Scientist: The target is a bacterial HNH endonuclease: MTTNYTNTFIAVAPDCPVVVAEAPPVTATPTVAALQFELISEHPYEMTSDEILFAVHAIRNSISEAERAVGWERFFAKDQACLRASPLGKRYGWGTHHDADGRVALHGIGTPEYDRLAYRTDITHKAAMRSSRA

The starting nanobody, numbered sequentially along its chain, is: QVQLVESGGGLVQAGGSLRLSCAASGFTPSFPFSYWYRQAPGKEREWVAAISGGTGRQEYADSVKGRFTISRDNAKNTVYLQMNSLKPEDTAVYYCYVVSLGAYWGQGTQVTVSA

Structure prediction before any mutation:
């Protein structure tokens, strides 16, 4: 299975509680949302959704470099939630732009680039999942 | 294989300063989070500071806020802890902890603050 999108903008959820994007909190034990945020922010348009989700999984489960190919096969042998389910868009105000190669960058509500992407007519538009409706 | 080496510890009088370094060897592609922890004799290891790799956001334990600063040099794969206004209660072994392809701990560097 794959979680990848191409030529797609995933806007924040309709019930996202913020009007300006916020970085997820930095905590002693990093959350999934915080790991996703930092990986994508450090590597804009370098990683696909599948690569981001697997990198977070690998970090949290201490999967070594040598084990990543097998770990990847096992991870995607099961259904995985896509970035529409991430707190980045549900809670923290981050849209994701997936380019023609499926590579992801974050764009925060309250910025001109978010608005430009949200009003493009030449790409697919989706929204992050609502927090009050799973 | 990632290895972390802390340096910069030593003996310092109260009110003094030290700068710790944590250099990563065996290249890794990214450090989403880097941390400093410390452990005094007979106590549990406690969190001191965190820095995010993508945005450089910093967080501190209440006991060190305003006195310690965590920073990162991505070109050198090195995390720093600047410790100012040191107190005897800061005496501990300081450990670098890095989240990357896994969880990695350094071997620690001793900081001793004399009255």
């Amino acid at each position: 299975m794959t979680t990848n999108y191409t030529n797609t903008f995933i806007a924040v959820a309709p019930d996202c509680p913020v009007v300006v994007a916020e970085a997820p909190p930095v905590t002693a034990t990093p959350t999934v949302a915080a790991l996703q945020f930092e990986l994508i922010s450090e590597h804009p348009y370098e990683m696909t959704s599948d690569e981001i989700l697997f990198a977070v999984h690998a970090i949290r489960n201490s999967i070594s470099e040598a084990e990543r190919a097998v770990g990847w096969e096992r991870f995607f042998a099961k259904d995985q939630a896509c970035l529409r389910a991430s707190p980045l868009g549900k809670r923290y105000g981050w849209g994701t732009h997936h380019d023609a190669d499926g590579r992801v960058a974050l764009h925060g509500i309250g910025t001109p680039e978010y608005d430009r992407l949200a009003y493009r007519t030449d790409i697919t538009h989706k929204a992050a999942m609502r927090s009050s409706r799973a | 294989q990632v290895q972390l080496v802390e340096s910069g510890g030593g003996l310092v009088q109260a009110g003094g300063s030290l700068r710790l370094s944590c250099a990563a060897s065996g290249f890794t592609p990214s450090f989403p989070f880097s941390y400093w922890y410390r452990q005094a004799p007979g106590k549990e290891r406690e969190w001191v500071a965190a820095i995010s790799g993508g945005t450089g956001r910093q967080e501190y334990a209440d006991s060190v806020k305003g006195r310690f600063t965590i920073s990162r040099d991505n070109a050198k794969n090195t995390v720093y802890l600047q410790m100012n206004s040191l107190k005897p209660e800061d005496t501990a072994v300081y450990y670098c902890y890095v989240v990357s392809l896994g969880a990695y701990w350094g071997q620690g560097t001793q900081v001793t603050v004399s009255a």

All structures and effects on binding discussed here are computed, not measured.

In the binder's CDR2, G53 only grazes the target's E38 and E42. What does G53K do?

Colleague: It ranks lower, so the starting design remains the parent sequence. A lysine near glutamates looks attractive, but the variant has no reliably predicted binding position, so contacts can't explain the result.

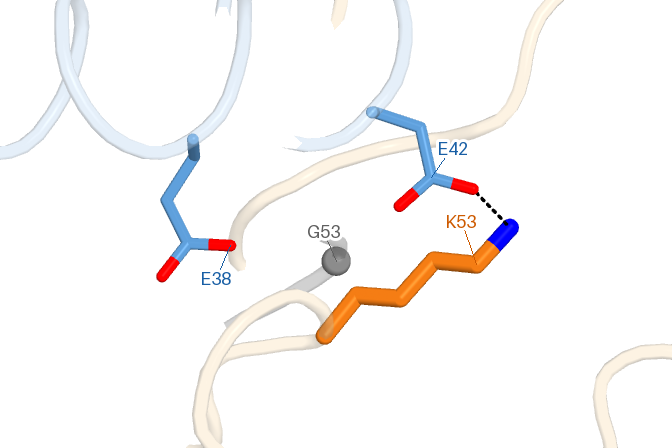
G53K beside target E38 and E42, with the old side chain in gray, the new one in orange and target residues in blue. In every panel, a dashed line is a polar contact in that particular model; only those that persist from model to model count as bonds in the text.

Scientist: P32 in CDR1 rests on target L35 and L39. How does P32L fare?

Colleague: It ranks far higher and becomes the parent sequence. L32 lies against target E38 and L39. Elsewhere, binder Y35 meets target P30, binder Y37 hydrogen-bonds to the backbone of target A28, and the binder's G54 backbone bonds to target E42. Leucine may fit this helix better, while removing proline's constraint may let neighboring residues settle.

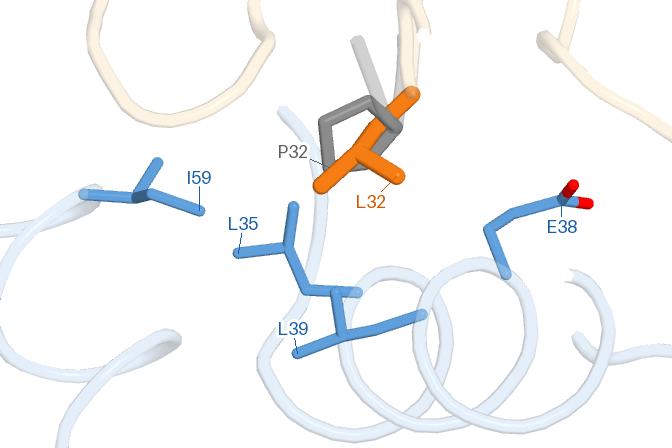
P32L with target L35, E38, L39 and I59.

Scientist: What about S52K with G102A? S52 in CDR2 brushes target V26 and E38, and G102 in CDR3 has marginal contact with target I59 and R68.

Colleague: The pair is predicted to impair binding severely and is dropped. The modelled complex is too uncertain to read contacts from. Either larger side chain could crowd the interface, but their effects can't be separated.

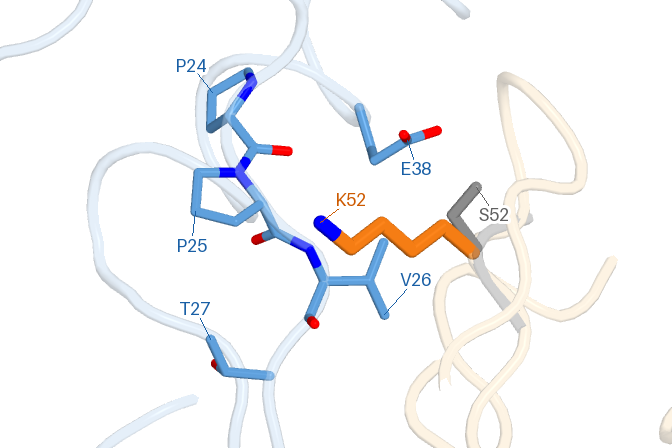
S52K, with the variant laid onto the parent's pose, near target P24, P25, V26, T27 and E38.

Scientist: And G54A with L101F? The G54 backbone in CDR2 hydrogen-bonds to target E38 and E42, and the L101 backbone in CDR3 bonds to target R68.

Colleague: This variant ranks higher, and both replacements carry forward. A54 packs against both glutamates and keeps the bond to E38. F101 keeps its backbone bond and reaches target L39, H43 and M47. Binder G53 gains a backbone bond to target E38, while binder T55 loses its bond there and binder R57 lets go of target A23 and P24. Extra buried nonpolar surface probably outweighs the losses, though neither replacement can take sole credit.

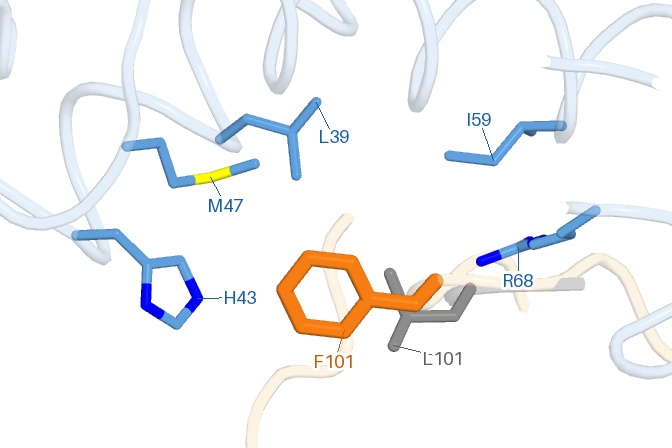
L101F among target L39, H43, M47, I59 and R68.

Scientist: In CDR2, G53 now has that backbone bond to target E38, and E59 leans on target V26. What happens with G53R and E59I together?

Colleague: The ranking is about the same, so the parent sequence stays. R53 retains the bond and forms a salt bridge with target E42, and binder I59 touches target V26 and T27. Binder A54 shifts its packing from target E38 to F37. A long, positive side chain can apparently fit at position 53, but its salt bridge may only repay the cost of displacing water.

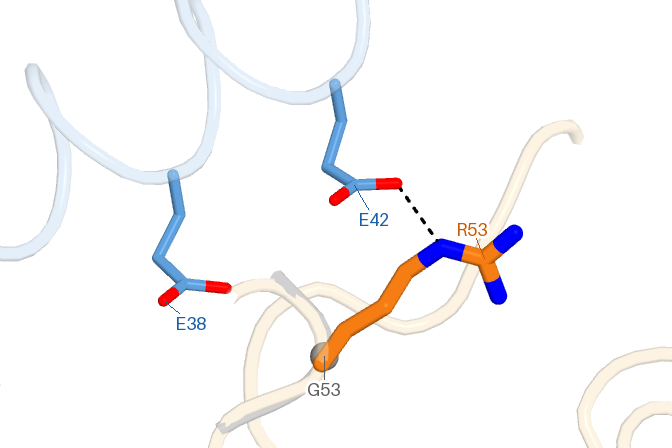
G53R next to target E38 and E42.

Scientist: P29 in CDR1 has no consistent contact with the target. How does P29F compare?

Colleague: It ranks about level and isn't kept. F29 reaches target L39 and H43, but binder F101 leaves those same residues for target A55 and R68. The rings seem to compete for one patch, so the new contact may merely replace an existing one.

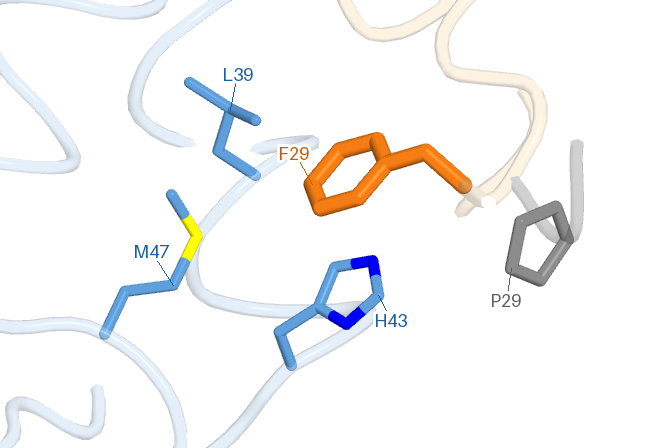
P29F with target L39, H43 and M47.

Scientist: L32 in CDR1 sits against target E38 and L39. What does L32Y do?

Colleague: Predicted binding hardly changes, and leucine stays. Tyrosine keeps those contacts, extends to target E42 and H43, and hydrogen-bonds to the histidine. Leucine may already supply the useful packing, with the hydroxyl simply trading a bond to water for one to the target.

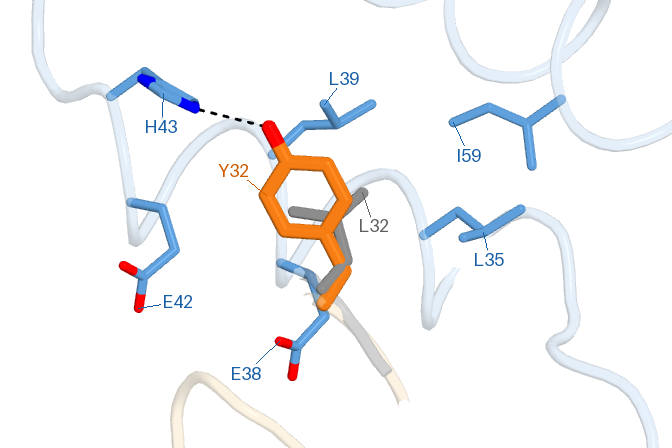
L32Y amid target L35, E38, L39, E42, H43 and I59.

Scientist: Take S52G with E59G, both in CDR2. At this point S52 hydrogen-bonds to target E38, and E59 rests on target V26.

Colleague: That variant ranks lower and is set aside. The glycines scarcely reach those partners, and binder Y35 loses its hold on target T27 and A28, although binder T55 regains a bond to target E38. Lost side-chain contacts and a floppier CDR2 are plausible causes, with each replacement's share unknown.

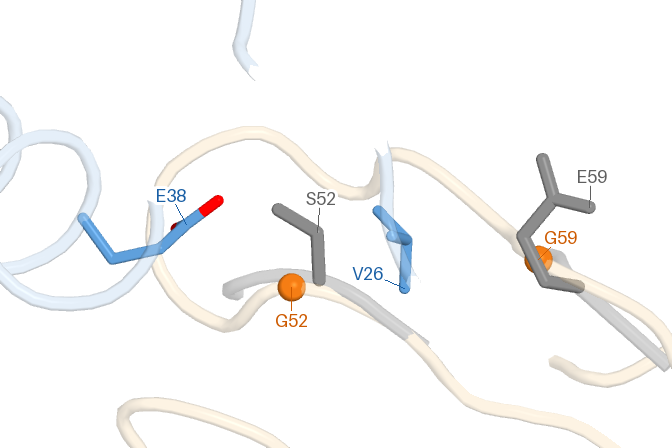
S52G and E59G with target V26 and E38.

Scientist: V99 in CDR3 only skims target P30, L35 and I59. What about V99I?

Colleague: It is predicted to improve binding and joins the parent sequence. I99 packs against target P30 and I59, and binder A54 picks up target F37. The extra carbon probably closes a small hydrophobic gap while preserving valine's branched shape.

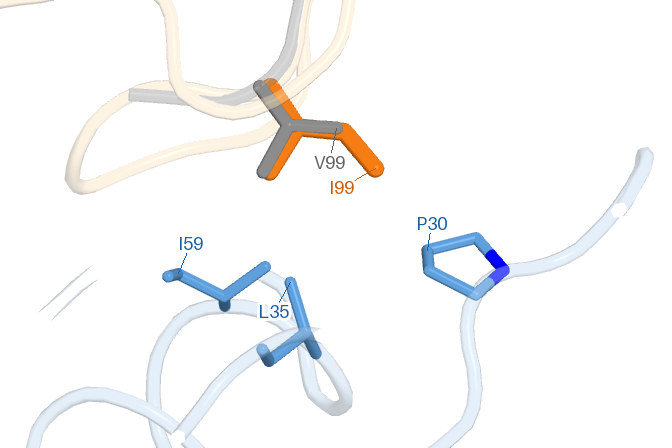
V99I beside target P30, L35 and I59.

Scientist: R57 in CDR2 lies against target V26. How does R57Q come out?

Colleague: Roughly even, so arginine is retained. Glutamine touches the same valine, which suggests that this contact doesn't depend on a positive charge.

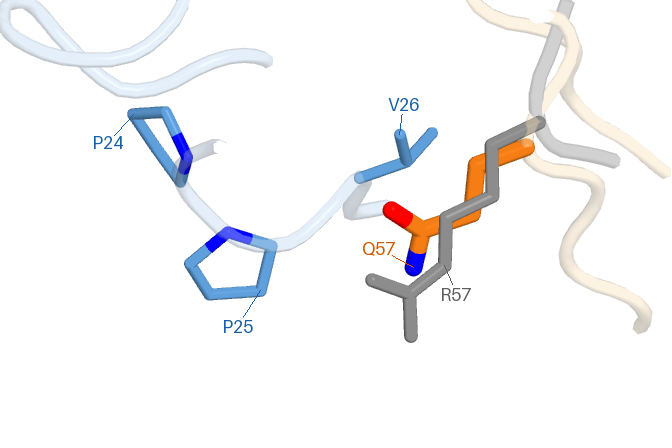
R57Q near target P24, P25 and V26.

Scientist: And G53S with F101T? G53 in CDR2 bonds through its backbone to target E38. F101 in CDR3 covers target L39, H43 and M47, with a backbone bond to target R68.

Colleague: Together they are predicted to impair binding, and neither is kept. Both backbone bonds survive, but threonine makes none of the ring's packing contacts. Uncovering that largely nonpolar patch is the likeliest cause, though the serine may contribute.

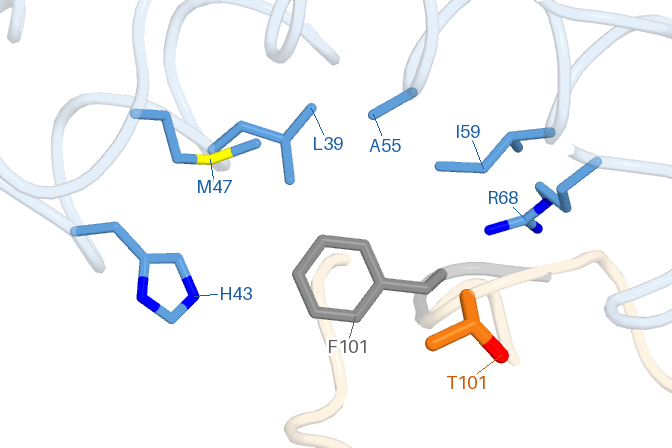
F101T with target L39, H43, M47, A55, I59 and R68.

Scientist: A103 in CDR3 makes no lasting contact with the target. What is the effect of A103K?

Colleague: The variant ranks higher and takes over as the parent sequence. K103 lies along target I59 and hydrogen-bonds to its backbone and to target S62. Binder F101 gains target A55, while binder I99 gives up target I59 and binder Y37 loses its bond to target A28. Lysine probably suits this helix end because its long carbon chain covers nonpolar surface while its amine reaches polar groups.

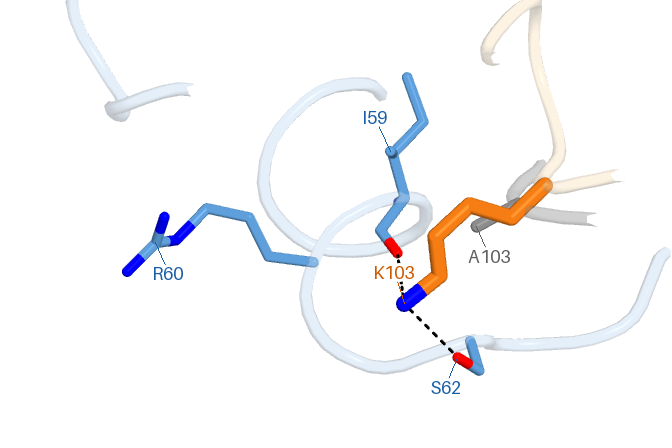
A103K alongside target I59, R60 and S62.

Scientist: A50 in CDR2 is just within reach of target V26. What happens with A50F?

Colleague: It ranks far lower, so alanine stays. The ring does meet V26, but binder R57 and E59 both lose contact with that valine, and binder A54 exchanges target F37 for E42. The added bulk may wedge CDR2 away from the target's loop.

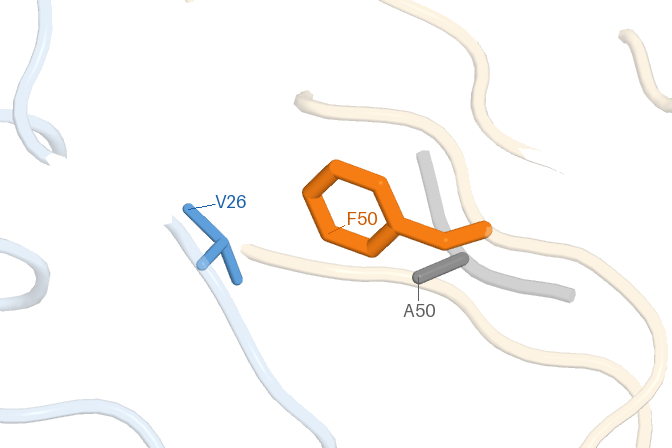
A50F next to target V26.

Scientist: T55 in CDR2 rests on target F37. How about T55I?

Colleague: The replacement is predicted to impair binding and is discarded. I55 loses F37 and only brushes target A23, while binder A54 stops packing against target F37 and E38. Isoleucine might seem a natural partner for an aromatic ring, but threonine's smaller size or its hydroxyl may be what keeps this turn in place.

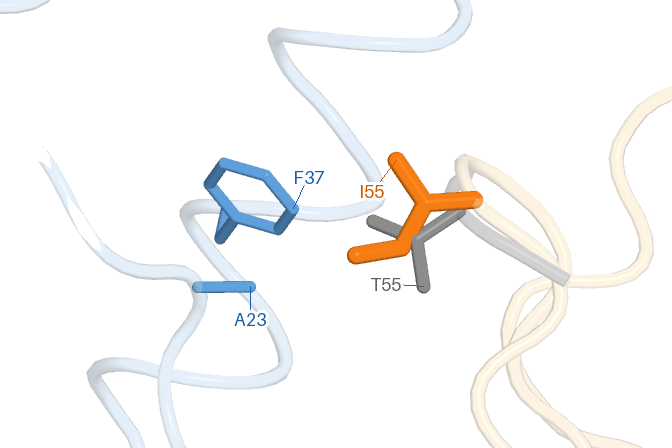
T55I with target A23 and F37.

Scientist: R57 in CDR2 still contacts target V26. What does R57V do?

Colleague: It leaves the ranking essentially unchanged, and the parent sequence stands. Valine makes the same contact as arginine and glutamine, so a little hydrocarbon seems to be enough here.

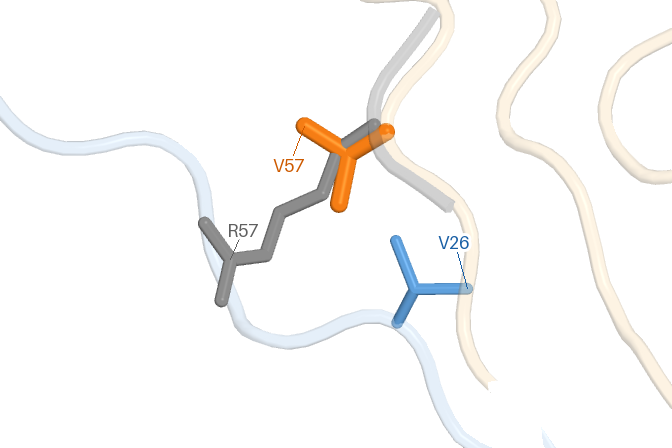
R57V beside target V26.

Scientist: Which design is best overall?

Colleague: The one carrying P32L, G54A, V99I, L101F and A103K. It ranks far higher than the starting nanobody, and its interface is predicted with confidence. Its sequence is: QVQLVESGGGLVQAGGSLRLSCAASGFTPSFLFSYWYRQAPGKEREWVAAISGATGRQEYADSVKGRFTISRDNAKNTVYLQMNSLKPEDTAVYYCYVISFGKYWGQGTQVTVSA

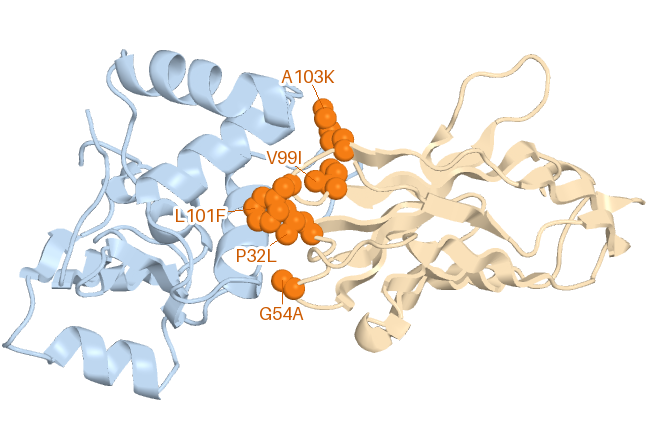
The whole final complex, with the target in pale blue, the binder in pale orange and side chains that differ from the start as orange spheres.

Scientist: So what does this target want from a binder?

Colleague: The predictions favor well-fitted nonpolar side chains against its helices, supported by hydrogen bonds. In CDR1, that means leucine at 32 on target E38 and L39, with tyrosine about as good. The binder's unvaried F33 spans target V26, P30, A34, L35 and E38, while its Y35 and W47 hold the target's loop around A28.

In CDR2, they favor small residues: S52 and the backbones of G53 and A54 hydrogen-bond to target E38, while A54 and T55 meet target F37. In CDR3, they favor isoleucine at 99 on target P30, lysine at 103 reaching target I59 and S62, and probably an aromatic ring at 101 over target L39, H43 and A55. The evidence at binder positions 52, 54 and 101 comes only from paired replacements.

Binder position 57 is tolerant, and an added ring at 29 brings no predicted gain. The predictions argue against bulk at binder position 50, lysine at 53 and isoleucine at 55. Less certainly, they also argue against lysine at 52, glycines at 52 and 59, and giving up the ring at 101.